User: The target is the copper chaperone PCu(A)C from Thermaceae, possibly a single domain of it: MRWTALLVLMGVALAQPLRLEQGWVRRVPGDVTAAYMVLYNPGDRPVRIVGASSPIASRVEFHQTTRGGHDHHADLSAMRRVAALVVPARGRLEVLPGGYHLMLYGLREKNPRPLQEGQRVAITLRLEGGGSVTFSLPVETR

The starting design is an 80-residue minibinder: DDDDDDDDVFVFPFDRSNPERGAELLRRRYRRIRRAKRRARRRGASRRELRRLRRREEFVLGFAAFVLGDLGVEFEPVPQ

The predicted pose of the binder on its target:
Amino acid sequence: MRWTALLVLMGVALAQPLRLEQGWVRRVPGDVTAAYMVLYNPGDRPVRIVGASSPIASRVEFHQTTRGGHDHHADLSAMRRVAALVVPARGRLEVLPGGYHLMLYGLREKNPRPLQEGQRVAITLRLEGGGSVTFSLPVETR
Amino acid sequence: DDDDDDDDVFVFPFDRSNPERGAELLRRRYRRIRRAKRRARRRGASRRELRRLRRREEFVLGFAAFVLGDLGVEFEPVPQ
């Protein structure tokens, strides 16, 4: 009646579709902040990320910022919401300042005190096809 | 509903060499949006109009957090 299922603690814990190579949540005193990350896809198919959530935010959106090109202002900035992010097969997606970022809204409602340097924040990414992955990111002043 | 596409883009002429000036201009736009929301509520504006104003406010706050945070400039006073 006993299982001596020793334990091949299989690669089940290591079979995540995405790996976090770096990431942080920007420490700001206001109601809105950004999160950044570098995601690696060790698989042989692209991974589409179609949503995100966090306990510290009432809503999370994917945004992309581009700096002006041929408009009237050399420093014109555009920010737009994007519906999905794609991590290439065997590749990386950079969600870093100056490009993509996660925008976290509603911080004041969800957090009675401002986020603290070094505080750990859970960010859950929802994948096309129904799966999800959750990472713990530190709050940092950068 | 399809006219929400323009609500997903926010464009602001921001001079990174003078970030305090950019922050003040952004605060002025934020205050204008807040006033517009207040007036719209008083006159019983449609849900679509109120959603557009909320979206514009969200984008201003997000732009402030993203851009001003990179430059170390505070957009909103610390509450308390």

Where do they meet?

Expert: The site is made mostly of target strands. The binder's first strand and the loop before it pair with the backbone of target Ser77, Met79 and Arg81. Its second helix lies across target Val32, Tyr36, His63 and Tyr105, with target Arg26, Arg59 and Glu61 offering charged partners. All structures and binding effects here come from computation rather than experiment.

User: Binder loop residue Asp8 salt-bridges target Arg81, and Asp15 lies near target Asp75. On the helix, Glu58 meets target Arg59 and Tyr105, and Phe59 meets target His63. With Asp8→Phe, Asp15→Glu, Glu58→Phe and Phe59→Leu, is binding up, down or flat?

Expert: Down, by prediction, with no reliable bound arrangement. Removing two salt bridges may contribute, but the four substitutions cannot be separated.

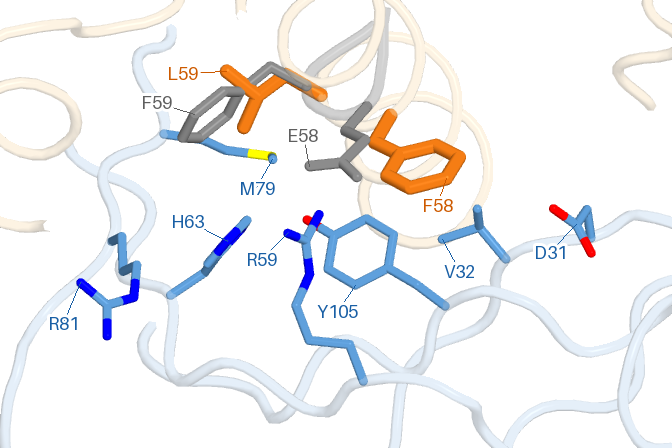
Glu58→Phe and Phe59→Leu near target Arg59, His63 and Tyr105, with old side chains gray, new ones orange and target residues blue. These views use one predicted model apiece and draw its polar contacts as dashes; the text counts only contacts that most of the models share.

User: On the binder strand, Val11 rests on target Leu76 and Ala78, and Phe14 grazes target Asp75. In the loops, Arg16 lies near target Arg67 and Glu74 has no lasting contact. Do Val11→Phe, Phe14→Ser, Arg16→Phe and Glu74→Asp strengthen binding?

Expert: No, predicted binding weakens. The binder's placement is too uncertain for contacts to explain why.

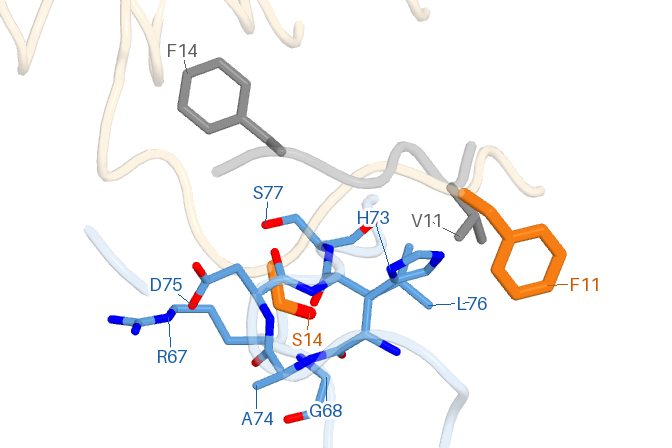
Phe14→Ser and Val11→Phe, overlaid on the earlier pose, beside target Asp75, Leu76 and Ser77.

User: Glu58→Asp alone shortens the acid facing target Arg59 and Tyr105. Is it true that this would impair recognition?

Expert: Not true; modelled recognition stays steady. Asp58 keeps both contacts, which probably explains the tie, though binder Arg55 loses its salt bridge to target Glu61 along with its unfavorable closeness to target Arg59. The starting sequence remains the working design.

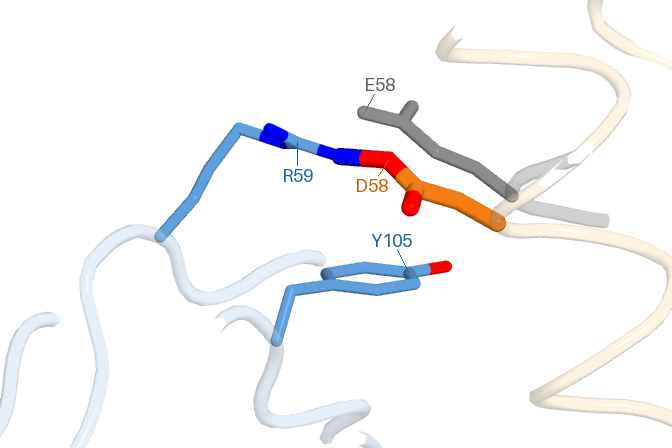
Glu58→Asp beside target Arg59 and Tyr105.

User: Binder Pro13 sits against target Leu76, and helical Gly62 skims target Val32, Met79 and Met103. What would you anticipate from Pro13→Asn and Gly62→Phe, together with Phe14→Lys and Phe59→Asp?

Expert: A decline in predicted binding, without a dependable pose. A ring replacing glycine may crowd the target, though any of the four could be responsible.

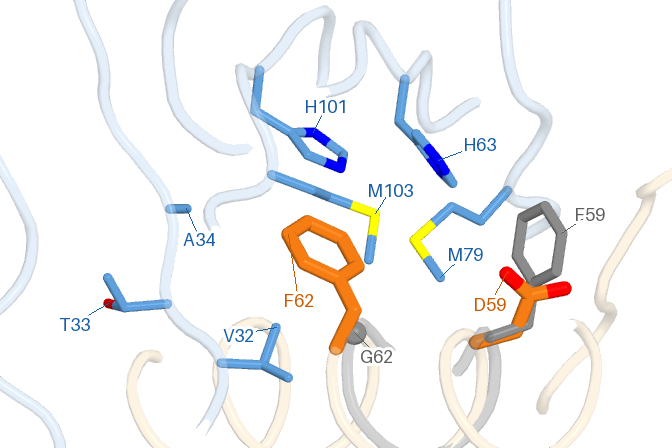
Gly62→Phe and Phe59→Asp among target Val32, His63, Met79 and Met103.

User: Binder Phe12 pairs with the backbone of target Ser77. Helical Phe66 lies against target Tyr36, Thr65, Met79, Pro97 and His101, its backbone bonded to target Arg26. Can Phe12→Leu, Phe14→Leu and Phe66→Asp out-bind the working design?

Expert: Yes, this design is predicted to, and all three carry forward. Leu12 keeps the pairing, and Leu14 extends it to target Asp75. Asp66 retains target Arg26 and His101 while hydrogen-bonding to target Tyr36 and Thr65. Those hydroxyl groups may suit a carboxylate better than a ring, but the longer pairing could also account for the gain.

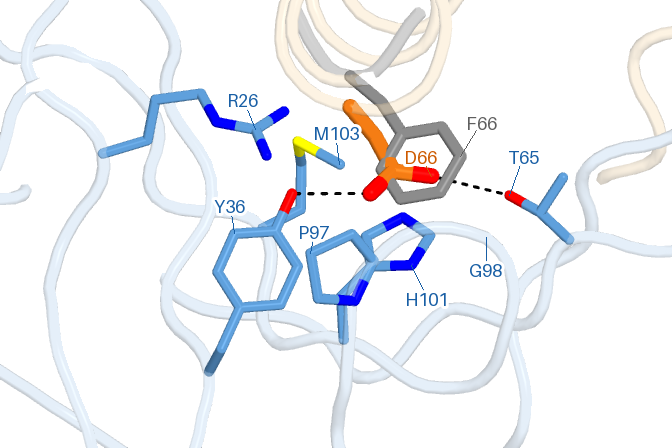
Phe66→Asp among target Arg26, Tyr36, Thr65 and His101.

User: Binder strand residue Val9 brushes target Met79 and Arg80. After Val9→Glu, Leu14→Tyr, Gly62→Ala and Asp66→Tyr, how well does the design bind?

Expert: Probably far less well, according to the prediction, and no clear pose emerges. Replacing the Asp66 carboxylate and enlarging position 62 are both plausible causes.

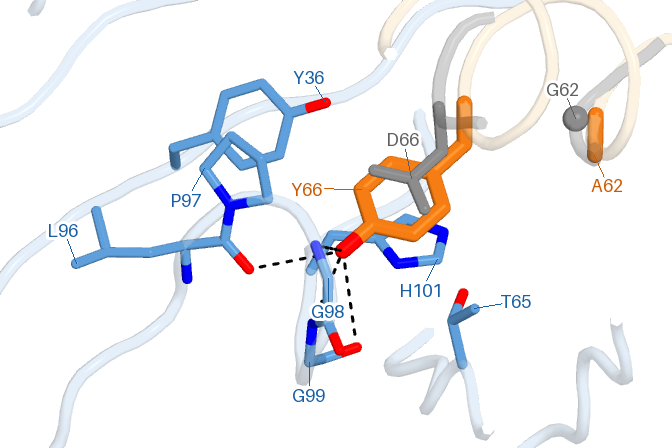
Asp66→Tyr and Gly62→Ala with target Tyr36, Thr65 and His101.

User: Binder Asp7, in the loop before the strand, has no regular target partner. Up, down or flat for Asp7→Pro?

Expert: Predicted binding goes up, and Pro7 joins the working design. It has no regular partner either, so contacts do not explain the gain. Proline might stiffen the approach to the strand.

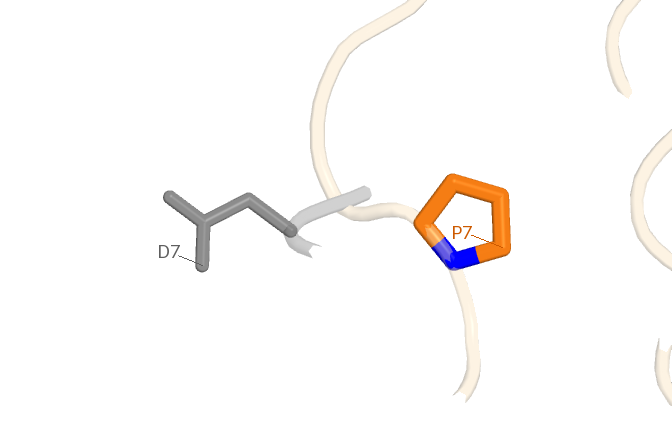
Asp7→Pro, with the old binder overlaid on the new pose and no target residue close enough to draw.

User: Binder Val11 still touches target Leu76 and Ala78, while Leu14 now also touches target Ser77, and Phe59 target Met79. Do Val11→Tyr, Leu14→Met, Glu58→Lys and Phe59→Ile bring stronger binding?

Expert: No, computed binding weakens greatly, and the complex is poorly defined. Lys58 would face target Arg59 with a like charge, which may be part of the cost.

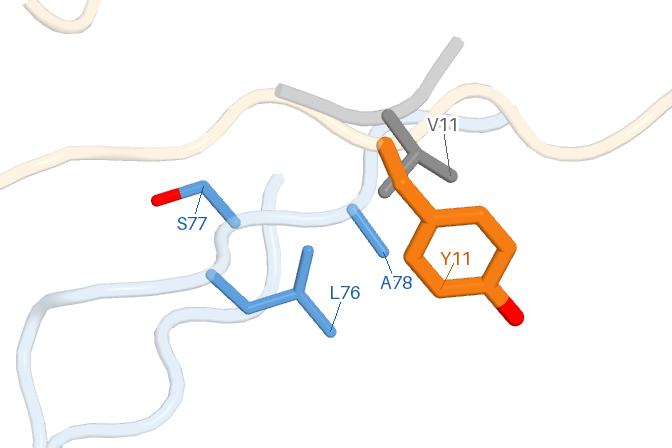
Val11→Tyr beside target Leu76, Ser77 and Ala78.

User: Gly69, late in the binder helix, only just reaches target Arg26. Gly69→Asn would impair recognition: true or not?

Expert: True, in the prediction, so Gly69 stays. Asn69 settles against target Arg26, but the backbone of binder Asp66 loses its hydrogen bond to that arginine. The new contact apparently does not repay the loss.

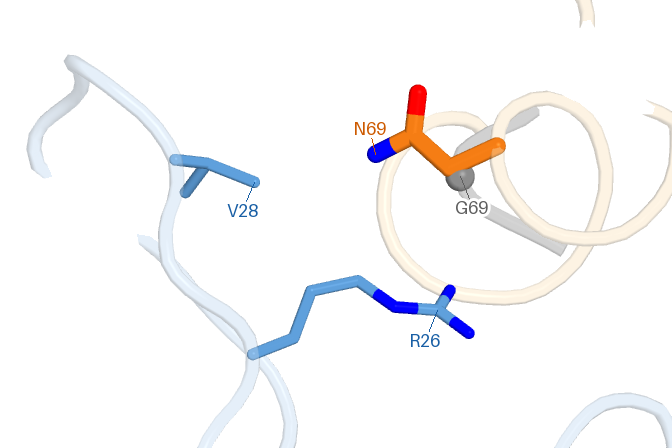
Gly69→Asn beside target Arg26 and Val28.

User: Binder Arg16 leans on target Arg67. On the helix, Arg54 has no stable contact, Arg55 salt-bridges target Glu61, and Glu58 salt-bridges target Arg59. What do you expect from Arg16→Met, Arg54→Tyr, Arg55→Glu and Glu58→Pro?

Expert: A steep predicted decline, with no trustworthy pose. Both salt bridges lose their binder partners, and proline may distort the helix, though neither effect is isolated.

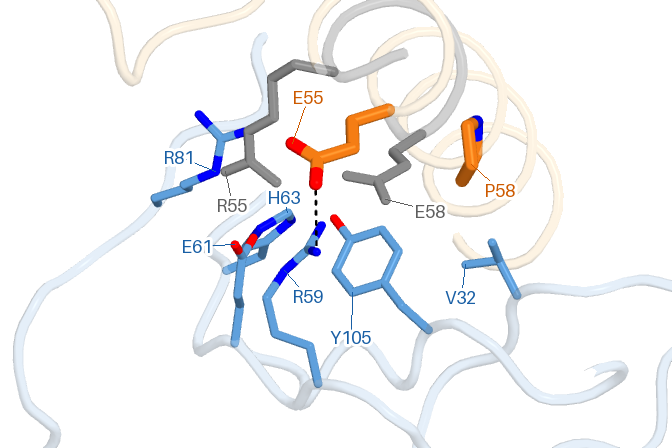
Glu58→Pro and Arg55→Glu near target Arg59, Glu61 and Tyr105.

User: Glu58→Ile alone puts a hydrocarbon where the acid meets target Arg59 and Tyr105. Can it out-bind the working design?

Expert: No, it is predicted to fall far short. Ile58 still touches target Tyr105 but forms no salt bridge, and binder Val11 and Pro13 lose contact with target Ala78 and Leu76, respectively. An acid near this basic part of the target may help seat the whole binder.

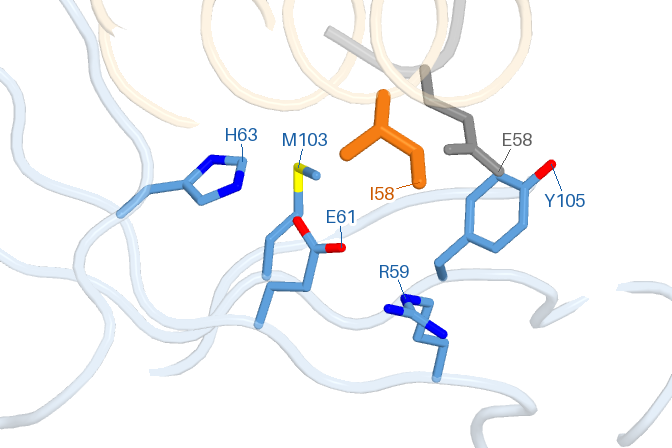
Glu58→Ile near target Arg59, Glu61 and Tyr105.

User: Binder Leu14 pairs with target Asp75, Gly62 lies close to target Met103, and Asp66 bonds to target Tyr36 and Thr65. How is binding after Leu14→Asn, Gly62→Met and Asp66→Phe?

Expert: It is expected to be much poorer, and the binder has no convincing placement. Phenylalanine cannot make the aspartate's side-chain hydrogen bonds, and methionine may not fit at position 62.

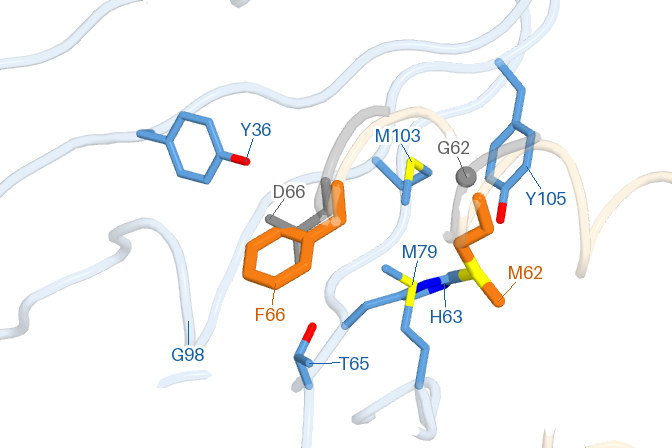
Asp66→Phe and Gly62→Met among target Tyr36, Thr65, Met79 and Met103.

User: Arg51, earlier in the same binder helix, makes no persistent target contact. Does Arg51→Ala send binding up, down or leave it flat?

Expert: Up, as modelled, and Ala51 is kept. It makes no persistent contact itself, but binder Asp8 regains its packing and salt bridge with target Arg81. Shedding a positive charge may ease the approach to an arginine-rich site.

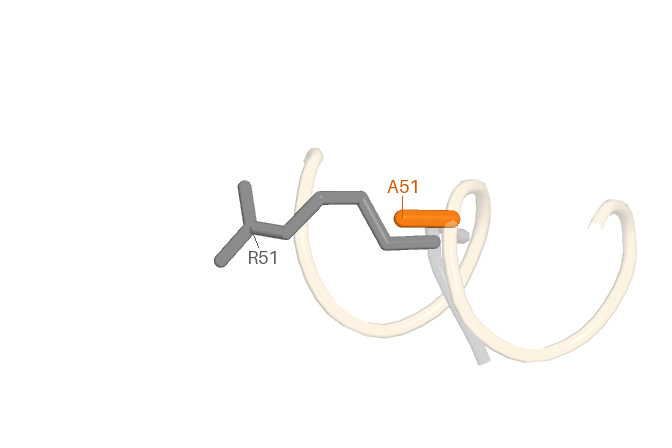
Arg51→Ala, with no target residue near enough to show.

User: Does Gly62→Val alone, where the helix skims target Val32, Met79 and Met103, give stronger binding?

Expert: No, predicted binding weakens sharply, leaving no credible pose. Although these neighbors are hydrophobic, the helix probably sits too close to admit a side chain. That fits the losses in the designs containing Phe62, Ala62 and Met62.

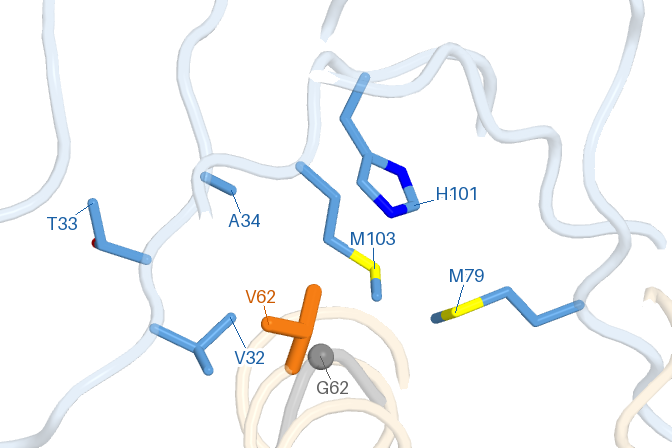
Gly62→Val among target Val32, Met79 and Met103.

User: Helical Ala65 touches target Thr33, and its backbone bonds to target Arg26. Would Ala65→Phe impair recognition when combined with Pro13→Asp, Arg16→Glu and Phe59→Glu, which face target Leu76, Arg67 and His63, respectively?

Expert: Yes, severely, the prediction suggests, and the pose is unresolved. The ring may be too bulky, and the acids may spoil packing, but their shares are unknown.

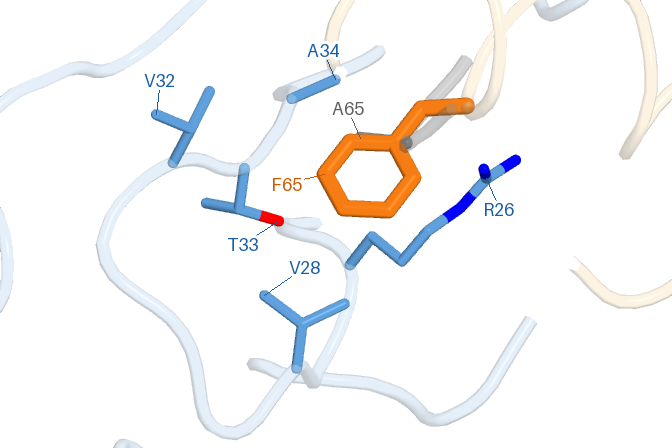
Ala65→Phe beside target Arg26, Val32 and Thr33.

User: Binder Val9 now rests against target Arg80. What would you anticipate from Val9→Glu alone?

Expert: Essentially no change in computed binding, so the working design keeps Val9. Glu9 preserves the contact and adds a salt bridge to target Arg80, whose benefit may be offset by the cost of drawing both charges out of water.

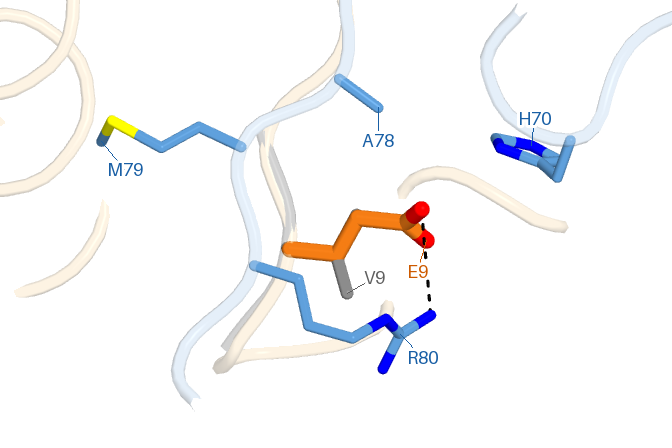
Val9→Glu beside target Ala78, Met79 and Arg80.

User: On the binder helix, Leu61 touches target Val32 and Asp70 touches target Pro97. Binder Asp8 and Glu58 hold their salt bridges. Can a design with Asp8→Trp, Glu58→Trp, Leu61→Phe and Asp70→Tyr out-bind this one?

Expert: No, its predicted binding falls well short, and its position is uncertain. Trading three acids for large rings probably suits this basic surface poorly.

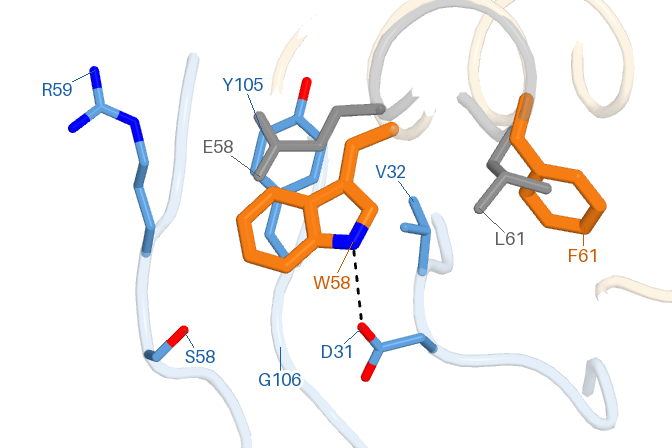
Glu58→Trp and Leu61→Phe near target Val32, Arg59 and Tyr105.

User: Binder loop residue Ser46 has no consistent contact, while Phe59 covers target His63 and Met79. After Val9→Glu, Ser46→Pro, Phe59→Met and Asp70→Asn, how well does the design bind?

Expert: Probably better, by prediction, and all four are adopted. Asn70 keeps target Pro97 and hydrogen-bonds to target Arg26, Met59 preserves the ring's contacts, and Glu9 salt-bridges target Arg80. Pro46 gains no partner. Binder Asp66 loses a bond to the backbone of target Gly98, and binder Val67 loses contact with target Thr65. Since Val9→Glu alone is neutral, the gain likely needs at least one of the others.

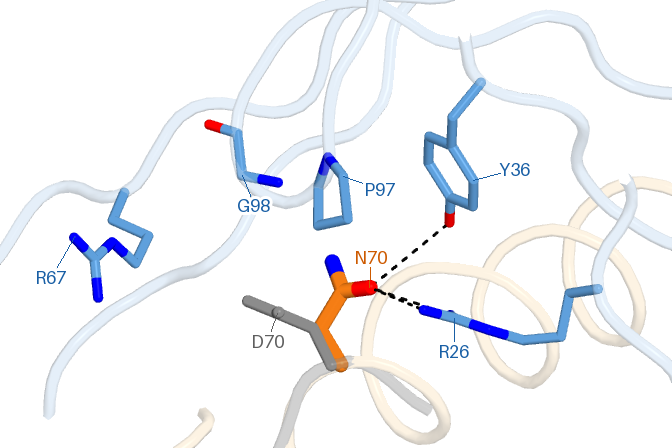
Asp70→Asn near target Arg26, Tyr36 and Pro97.

User: Binder Pro13 touches target Leu76, Glu58 bridges to target Arg59, Met59 covers target His63 and Met79, and Gly69 grazes target Arg26. Up, down or flat for Pro13→Leu, Glu58→Asp, Met59→Leu and Gly69→Trp?

Expert: Up, in the prediction, and all four carry forward. Trp69 spreads over target Arg26, Val28, Thr141 and Arg142, Leu13 reaches target Ala74, Asp75 and Leu76, and binder Arg16 gains a salt bridge to target Asp75. Asp58 keeps target Tyr105 but loses the bridge to target Arg59 and nears the like-charged target Asp31. Leu59 makes only glancing contacts, and binder Asn70 leaves target Pro97. The broader packing plausibly outweighs these losses, though no single substitution can take the credit.

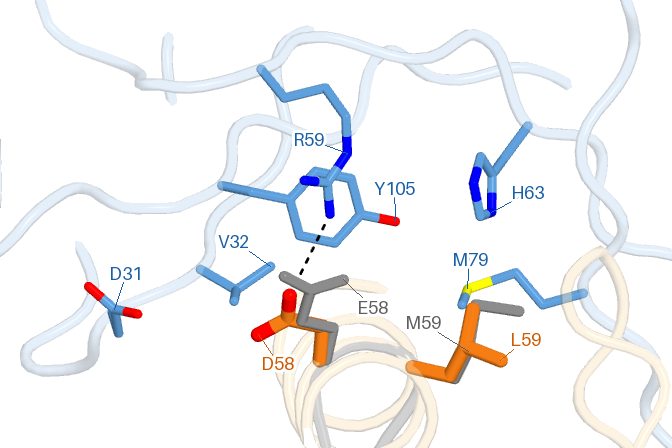
Glu58→Asp and Met59→Leu near target Asp31, Arg59, His63 and Tyr105.

User: Which design is best overall?

Expert: That last one, which is predicted to bind far better than the start and has a confidently modelled interface: DDDDDDPDEFVLLLDRSNPERGAELLRRRYRRIRRAKRRARRRGAPRRELARLRRREDLVLGFAADVLWNLGVEFEPVPQ

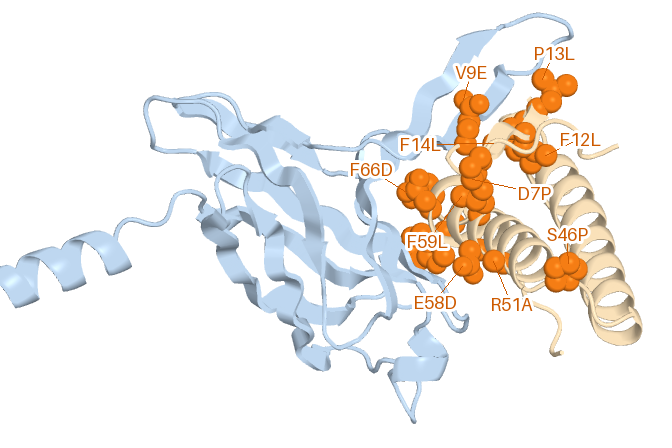
The final complex, with the target pale blue, the binder pale orange and side chains that differ from the start as orange spheres.

User: What does this target want from a binder?

Expert: The predictions favor a strand whose positions 8, 10, 12 and 14 pair with the backbone of target Arg81, Met79, Ser77 and Asp75. Aliphatic side chains at binder positions 11 and 13 cover target Leu76, and an acid at 8 complements target Arg81.

On the helix, they favor glycine at 62 and an acid at 58, the two preferences best supported by single substitutions. The best design also has Arg55 opposite target Glu61, hydrophobic Leu61 and Phe63 against target Val32 and Met79, a small Ala65, Asp66 bonded to target Tyr36 and Thr65, and Trp69 and Asn70 around target Arg26. Support for these comes from contacts or combined substitutions. Away from direct contact, binder Pro7 and Ala51 each improve predicted binding.

The predictions argue against enlarging position 62, making 58 hydrophobic or disturbing the backbone bond from 66 to target Arg26. Less certainly, they also disfavor an aromatic ring at 66 and an acid at 59.